# Mutating an antibody against a Xanthomonadales phage-related protein

The target is a phage-related protein from Xanthomonadales, possibly a single domain of it.

Target sequence: MTRESGLNDVHIDHIFAIELALEGLLPLLIDASPKRNEAIALLQTWAELETSKYEEIQLGELANTVLKRVHSMR

Starting antibody Fv, with heavy and light chains each numbered sequentially: VH: QVHLVQSGSELKKPGASVKVSCKASGYAVSALRVKWVRQAPGQGLEWMGWIINFEGLTAYAQGFTGRFVFSLDTSVDTAFLEISSLKTEDTGIYYCATVLFVEDPENPGRNARLYVWGRGTLVTVSS VL: QSVLTQPPSASGTPGQSVNISCSGSSSNIGDNYVYWYQQLPGTAPKLLIYRNNERPSGVPDRFSGSKSDTSASLAISGLRSEDEADYYCATGVDGDNHWLFGGGTKLTVL

This is the structural model for those sequences.
């Protein structure tokens, strides 16, 4: 995470806003969803994604963060 | 305290079918990615693939795309592996497994990866 | 058809260290995380190492893992008789979200 870099404000602002929105809202929406368990199964699949591709690494890291928060709400 | 409880041994003749069950307890099977692993007698481990409840999403390893079918029944929290047109080469132990990314029950606020394997189901296919 | 190669056997004496190797390629070991499984006689496999060098809760620190671009190694220090088991390396396959297992190494503790 580049939250301490401070100098590339346009990219940092957009990335943080997107990440904050996803990490904050997805757990709430998933927990309230009638598809909660299906969403959890998909997130666990992404969290196990074990590849060197940057986009897949980022998906896995986001999935792990969302899973942590969904589980902590219960 | 999540467990995968597998059905008992099966003895079958070539050409028959078998359906191995893997019941999840302590967690809903609809929230799991259930993986299947085969081990022929005296041999190593072999990935077969996996299934999740999301839109029927499955993946089958090379060599398992034909006679092998994964399914889930969320009403009884059970994953199934069905093998049709059994061959003697299908003899082996079939394991189900999963991983959970959950909060550490002993240390709230920290992540834990809970790796769970069933005990295995022996399927013997002989004339 | 494993593309991950392990020695069929390894041995050591109690208290010593042993390394079990796992040879592959950049496209499997280099590009993906490596996992190690222990299988005691008559039991289901148990994960010892995930993501190259991390241990699940309950696995003692005498088990450690490492990798290079084309190979991985499981190190077991302070060998004990209960370490006698089969050991498998595993890695994901890019694009398939599947795992490959090595052929396994039978460790004997003498």
């Amino acid at each position: 995470m580049t939250r301490e870099s401070g100098l590339n404000d346009v990219h940092i602002d957009h990335i943080f806003a997107i990440e904050l929105a996803l990490e904050g809202l997805l757990p709430l929406l998933i927990d309230a969803s009638p598809k909660r368990n299906e969403a959890i199964a998909l997130l666990q699949t992404w969290a196990e994604l074990e590849t060197s591709k940057y986009e897949e690494i980022q998906l896995g890291e986001l999935a792990n963060t969302v899973l942590k928060r969904v589980h902590s709400m219960r | 305290q999540v467990h995968l409880v597998q059905s008992g041994s099966e003895l079958k003749k070539p050409g028959a079918s078998v359906k191995v069950s893997c019941k999840a307890s302590g967690y809903a099977v609809s929230a799991l990615r259930v993986k299947w692993v085969r081990q022929a007698p005296g041999q190593g481990l072999e990935w077969m693939g996996w299934i999740i409840n999301f839109e029927g999403l499955t993946a089958y390893a090379q060599g398992f795309t034909g006679r092998f079918v994964f399914s889930l029944d969320t009403s009884v929290d059970t994953a199934f592996l069905e093998i049709s047109s059994l061959k003697t080469e299908d003899t082996g132990i079939y394991y189900c497994a999963t991983v959970l990314f959950v909060e550490d029950p002993e240390n709230p606020g920290r992540n834990a990866r809970l790796y769970v394997w069933g005990r295995g189901t022996l399927v013997t296919v002989s004339s | 058809q494993s593309v991950l190669t392990q020695p069929p056997s390894a041995s050591g004496t109690p208290g010593q260290s042993v390394n079990i190797s796992c040879s592959g390629s950049s496209s499997n070991i280099g590009d993906n995380y490596v996992y190690w499984y222990q299988q005691l006689p008559g039991t289901a496999p148990k994960l010892l190492i995930y993501r190259n060098n991390e241990r699940p809760s309950g696995v003692p620190d005498r088990f450690s893992g490492s990798k290079s671009d084309t190979s991985a190694s499981l190190a077991i220090s302070g060998l004990r008789s209960e370490d006698e088991a089969d050991y498998y390396c595993a890695t994901g396959v890019d694009g398939d979200n599947h795992w490959l297992f090595g052929g396994g190494t039978k460790l004997t503790v003498l």

All structures and binding effects here are computed estimates, and confirming them would take experiments.

## Loops facing the target's helix and E50

The first mutant is heavy L100Y, in CDR-H3, where the leucine only grazes target Q44. It is predicted to impair binding severely, and no reliable pose emerges. A bulky aromatic ring may be hard to fit here without disturbing the loop.

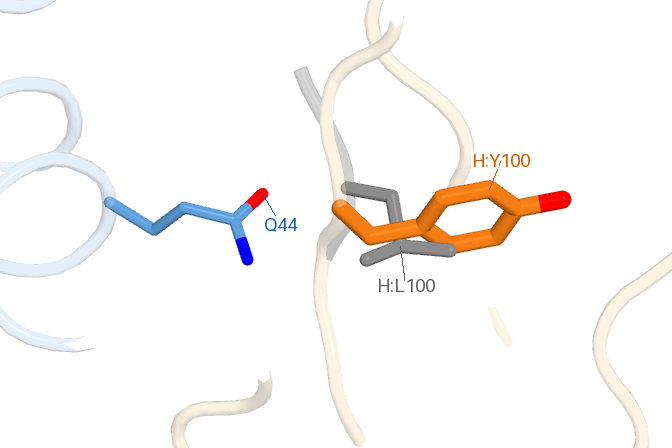
Heavy L100Y overlaid on the parent's pose near target Q44, with the old side chain gray, the new one orange and target residues blue. Each close-up shows one of several predicted models, with close polar atoms joined by dashes; the text goes by what most predictions agree on, which may be fewer bonds.

Light Y33H changes a CDR-L1 tyrosine that rests against target E50. The modelled interface deteriorates sharply, leaving the antibody's placement uncertain. In this parent sequence, the smaller histidine ring may offer too little support to the target loop.

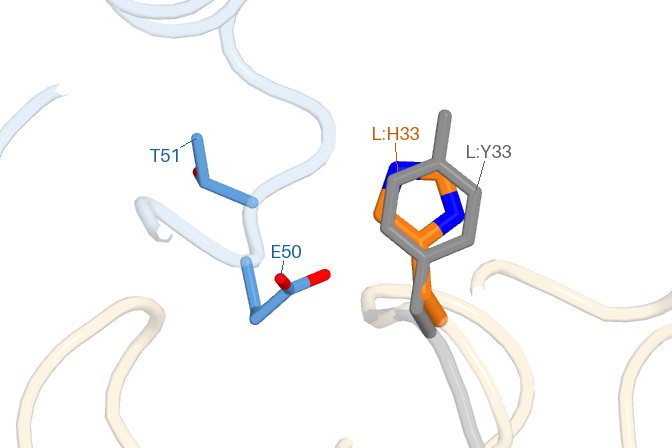
Light Y33H beside target E50 and T51.

In CDR-H2, heavy I52L alters a residue lying against target A41 and L42. Predicted binding is essentially unchanged. The leucine keeps only the A41 contact, while heavy N111 gains a hydrogen bond to target N64 and light W99 leaves target E50. Either hydrophobic shape seems acceptable, and the parent sequence keeps isoleucine.

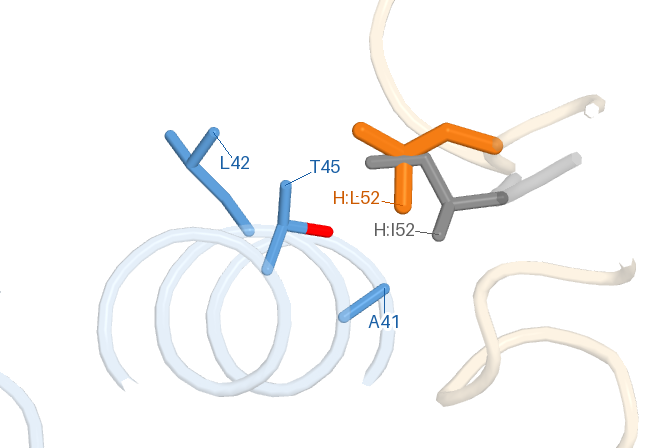
Heavy I52L with target A41, L42 and T45.

Heavy F101L replaces a ring that nestles among target Q44, A47, E48 and L67, at a position whose backbone hydrogen-bonds to target Q44 and H71. The mutation is predicted to impair binding, and the complex has no dependable pose. Leucine probably cannot cover this patch between helices as a broad, flat phenylalanine does.

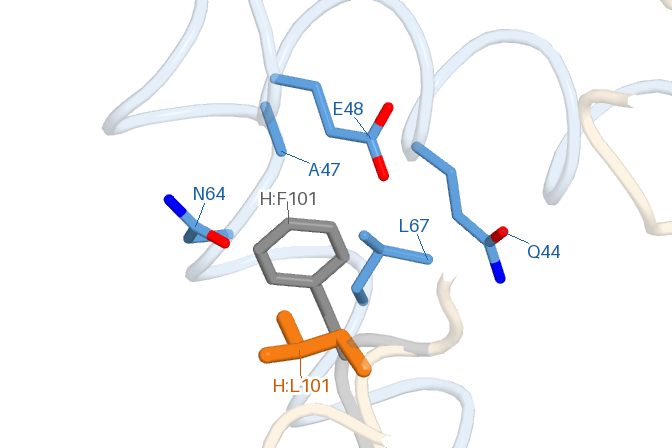
Heavy F101L among target Q44, A47, E48, N64 and L67.

Heavy N53Y concerns a CDR-H2 asparagine that just brushes target E38. The modelled interface deteriorates, with no clear binding arrangement. So slight a contact explains little, though tyrosine may be too large for the spot.

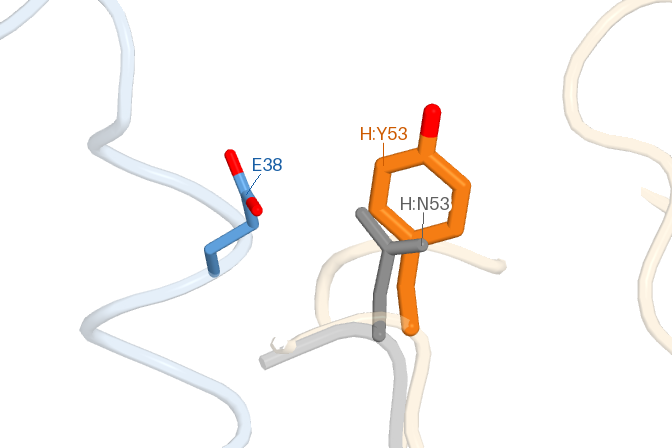
Heavy N53Y next to target E38.

## Charged residues across the interface

The next mutant combines heavy R33L and V102L. Heavy R33 lies against target T45 and forms a salt bridge with target E48, while heavy V102 hardly reaches target H71. Together the mutations are predicted to impair binding greatly, and the pose becomes unreliable. Removing a positive partner from an acidic patch is a plausible cause, but V102L could also contribute.

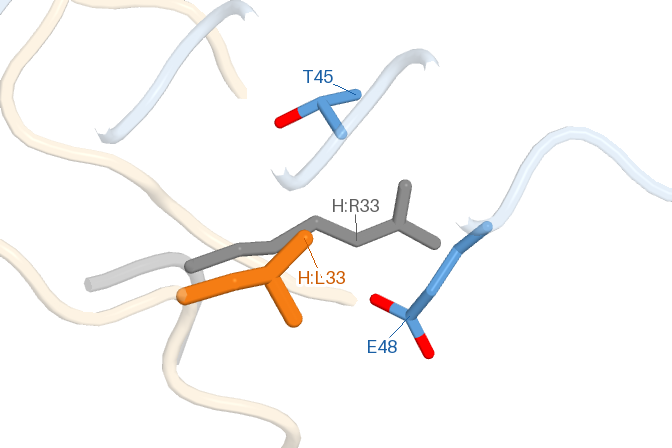
Heavy R33L overlaid on the parent's pose, with target T45 and E48.

Heavy N111R and R113K both fall in CDR-H3, where the asparagine leans on target K68 and the arginine skims target A47 and E50. The modelled interface deteriorates badly and yields no trustworthy pose. An arginine at heavy 111 might be repelled by target K68, although its effect cannot be separated from that of R113K.

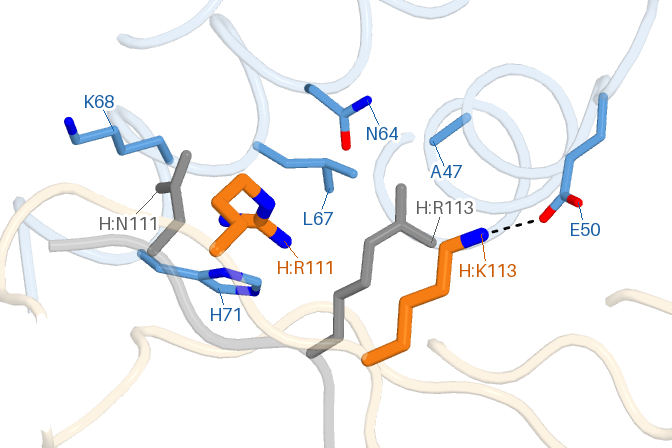
Heavy N111R and R113K with target A47, E50, N64, L67, K68 and H71.

Heavy R110E and light D96R reverse the charges of two residues that have no consistent contact with the target. The pair is predicted to improve binding, and this mutant becomes the parent sequence. Heavy E110 now grazes target K68, while light R96 still has no regular partner. Heavy N111 gains hydrogen bonds to target N64, including its backbone, and light W99 comes off target E50. A better charge match near K68 may help, but neither mutation can take the credit alone.

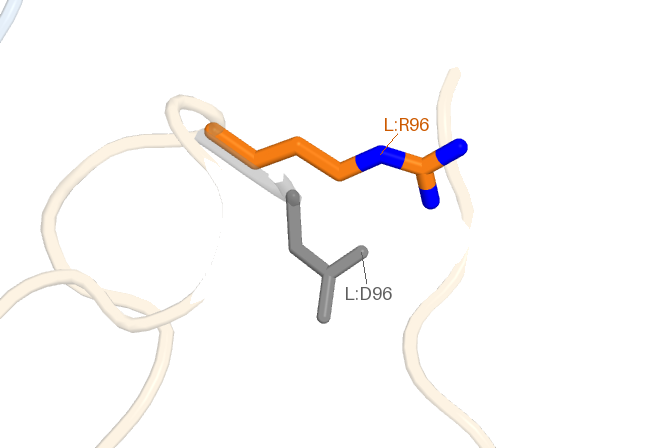
Light D96R, with no target residue near enough to be drawn.

## The flanks at target H71, S52 and N64

Heavy Y27N and E110N change a tyrosine that hydrogen-bonds to target H71 and the glutamate near target K68. A large deterioration of the modelled interface follows, with no settled pose. Asparagine has less reach than tyrosine and lacks glutamate's charge, so either loss could matter.

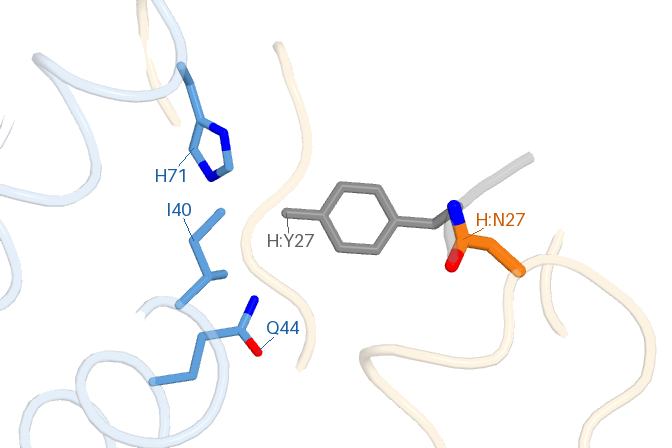
Heavy Y27N with target I40, Q44 and H71.

Heavy Y27Q revisits that H71 partner, this time alongside light D31Q. Light D31 hydrogen-bonds to target S52, in part backbone to backbone, and lies against target K53. This mutant is predicted to impair binding. Heavy Q27 scarcely meets H71, and light Q31 retains only the bond between backbones. Heavy R33 gains packing against target E48, but heavy F101 loses its bond to target Q44. Loosening both flanks probably accounts for the result, in unknown shares.

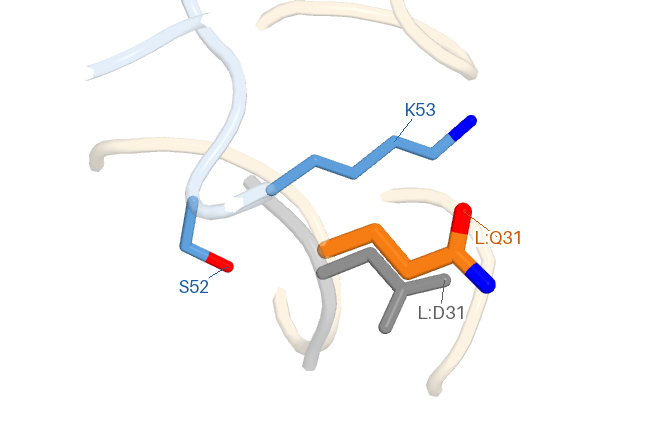
Light D31Q beside target S52 and K53.

Heavy N111Q comes with heavy R113G. In the current parent sequence, N111 hydrogen-bonds to target N64 and rests against N64 and K68, while R113 forms a salt bridge with target E50. The modelled interface holds about level, so neither mutation is kept. Glutamine reproduces the asparagine's contacts, and glycine has no lasting ones. Heavy R33 takes over the bridge to E50, which may compensate. Light Y33 also gains contact with target L49 and S52, while heavy A31 loses its hydrogen bond to target Q44.

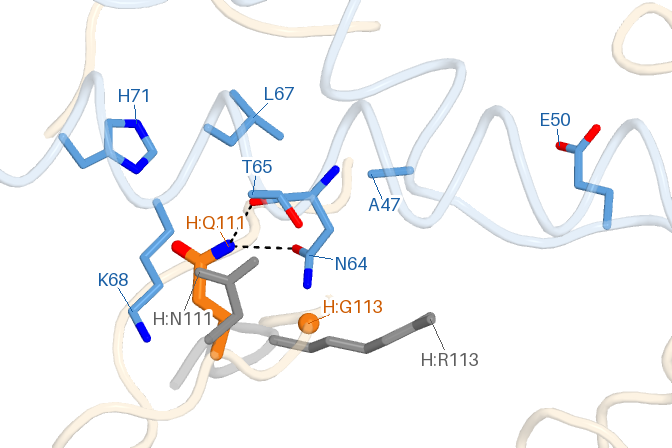
Heavy N111Q and R113G with target A47, E50, N64, K68 and their neighbors.

## CDR-H1 and CDR-L1

Heavy A31V and light G95A each enlarge a small residue. The alanine sits against target N37 and I40, with its backbone bonded to target Q44, and the glycine makes only glancing contact with target L49. The combination is predicted to impair binding and gives no convincing pose. Valine may crowd the target helix, or the light loop may need glycine's flexibility.

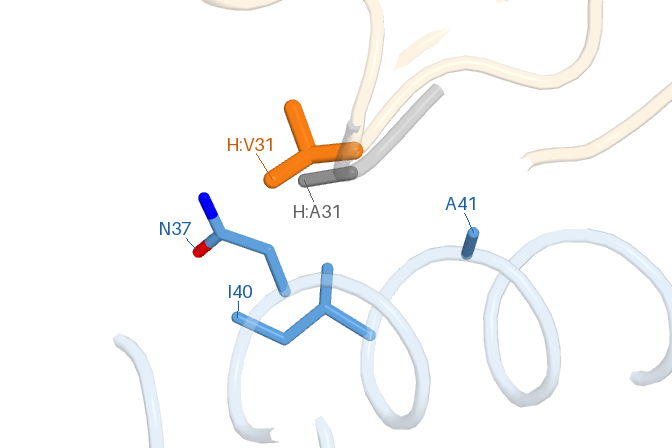
Heavy A31V against target N37, I40 and A41.

Light Y33H returns, now in a parent sequence whose tyrosine contacts both target E50 and T51. Predicted binding stays much the same, and tyrosine is retained. Histidine rests on E50 and adds a hydrogen bond between their backbones. Heavy E103 meets target K68 and light R96 meets target E56, while heavy N111 loses its bonds to target N64 and its contact with K68. The contrast with the earlier Y33H mutant suggests that the cost depends on background, perhaps because the two charge reversals supply support elsewhere.

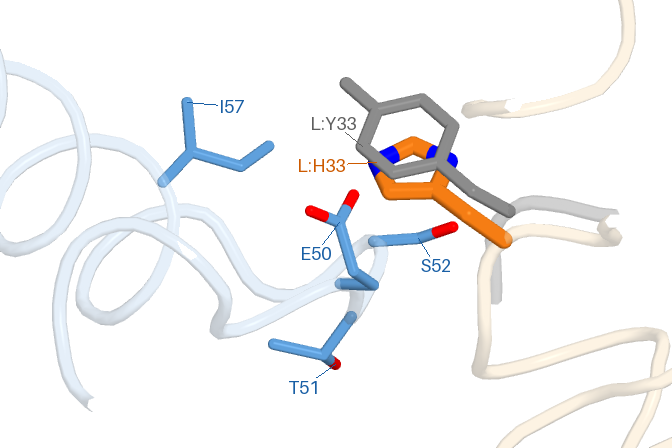
Light Y33H with target E50, T51, S52 and I57.

Light Y35D changes a tyrosine that by now only brushes target E50. The modelled interface deteriorates. The aspartate puts a negative charge close to that glutamate, heavy R113 loses its salt bridge to it, and heavy A31 loses its bond to target Q44. Repulsion between the acids is the likely reason.

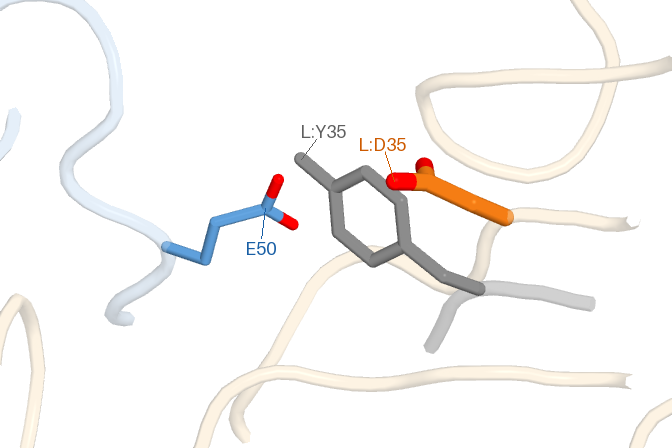
Light Y35D near target E50.

Heavy S30L replaces a serine that hydrogen-bonds to target N37. It is predicted to impair binding heavily, with no secure placement of the antibody. Leucine has no hydroxyl and needs more room, probably a poor match for this polar spot.

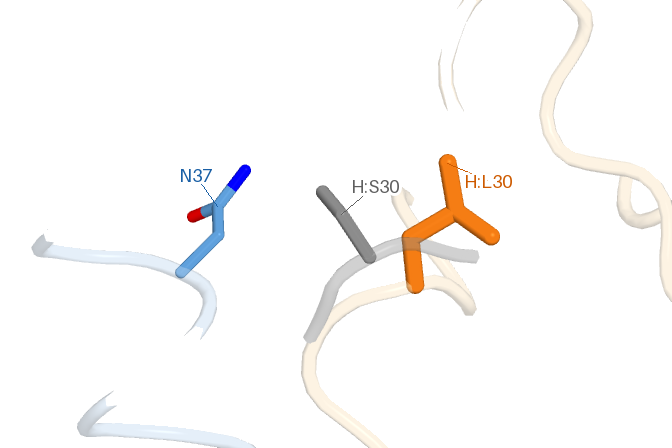
Heavy S30L overlaid on the parent's pose beside target N37.

## CDR-H2 and CDR-H3

Heavy E55K reverses the charge of a CDR-H2 residue with no persistent target contact. The modelled interface deteriorates steeply, and no credible pose is found. The contacts do not explain this result.

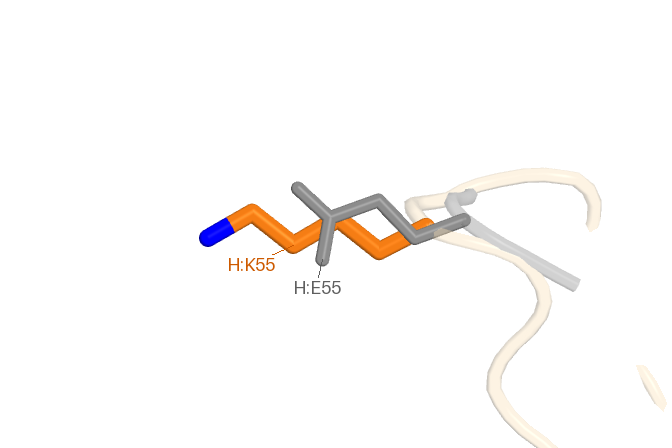
Heavy E55K, with no target residue close enough to show.

Heavy N111L changes the asparagine that hydrogen-bonds to target N64 and lies against N64 and K68. The mutation is predicted to improve binding and joins the parent sequence. Leucine settles against target L67, K68 and H71, where the neighboring leucine and the lysine's carbon chain plausibly suit a hydrophobic partner.

Other contacts shift too. Heavy E110 forms a salt bridge with target K68, heavy R33 forms one with target E50, and heavy R113 bonds to the backbone of target A47. Heavy Y27 and G109 lose their hydrogen bonds to target H71 and K68 respectively, and heavy I52 leaves target A41. The Y27 bond, like those to N64, therefore appears dispensable in this setting.

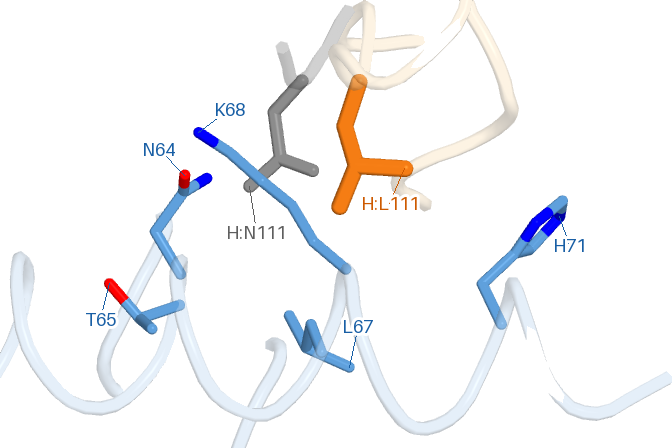
Heavy N111L with target N64, T65, L67, K68 and H71.

Heavy F54V alters a CDR-H2 phenylalanine that currently rests on target L42. The modelled interface improves, and valine is carried forward. It lies against target E38, and neighboring heavy N53 gains a hydrogen bond to that glutamate, while heavy I52 loses contact with L42. The smaller side chain may let the loop sit more comfortably beside E38.

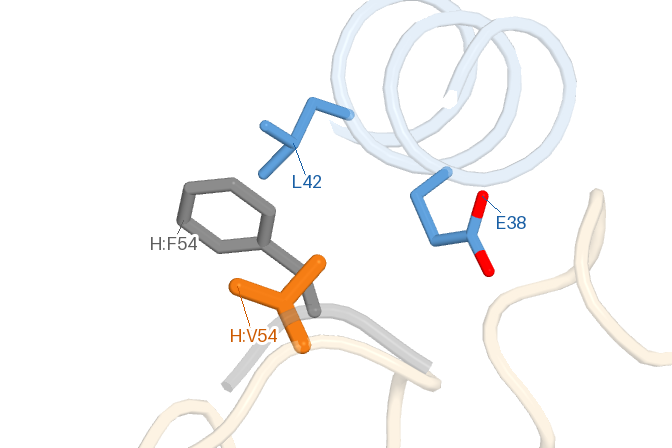
Heavy F54V with target E38 and L42.

## The whole interface

The best design carries heavy F54V, R110E and N111L, plus light D96R. It is predicted to bind far better than the starting antibody, though confidence in its modelled interface is only moderate.

Final sequence: VH: QVHLVQSGSELKKPGASVKVSCKASGYAVSALRVKWVRQAPGQGLEWMGWIINVEGLTAYAQGFTGRFVFSLDTSVDTAFLEISSLKTEDTGIYYCATVLFVEDPENPGELARLYVWGRGTLVTVSS VL: QSVLTQPPSASGTPGQSVNISCSGSSSNIGDNYVYWYQQLPGTAPKLLIYRNNERPSGVPDRFSGSKSDTSASLAISGLRSEDEADYYCATGVDGRNHWLFGGGTKLTVL

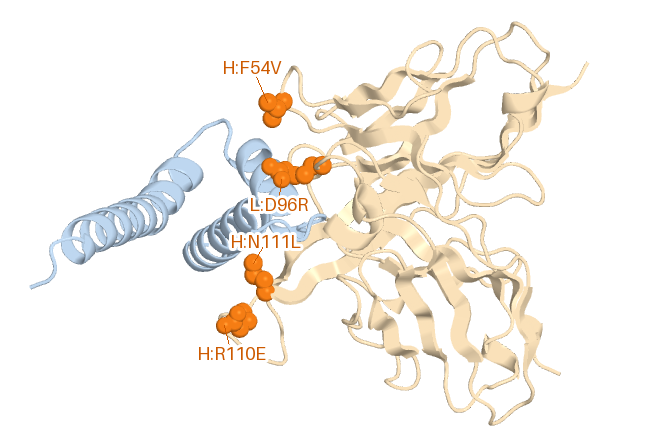
The final complex, with the target pale blue, the antibody pale orange and side chains that differ from the start shown as orange spheres.

## What the target wants from a binder

The predictions favor a hydrophobic center, with aromatic heavy F101 against target Q44, A47, E48 and L67, and aliphatic heavy L111 against target L67, K68 and H71. Matching charges surround it. Heavy R33 bridges to target E48 and E50, heavy K35 to target E48, heavy E110 to target K68 and light R96 to target E56, although these pairs are not tested one by one.

Along target N37 to L42, the models prefer compact side chains: polar heavy S30 and N53 for hydrogen bonds, and nonpolar heavy A31 and V54 for close packing, with heavy L57 covering L42. The target loop from L49 to K53 is held by the backbone bonds of light D31 and the rings of light Y33 and W99. Tyrosine is the safer choice at light 33, since histidine is tolerated in only one background.

The predictions disfavor an acid at light 35 beside target E50, bulky replacements at heavy 30, 53 and 100, leucine at heavy 101, and lysine at heavy 55. Mutants that remove heavy R33 or Y27, enlarge heavy A31 or put arginine at heavy 111 also fare poorly, but each includes a second mutation, so those warnings are less certain.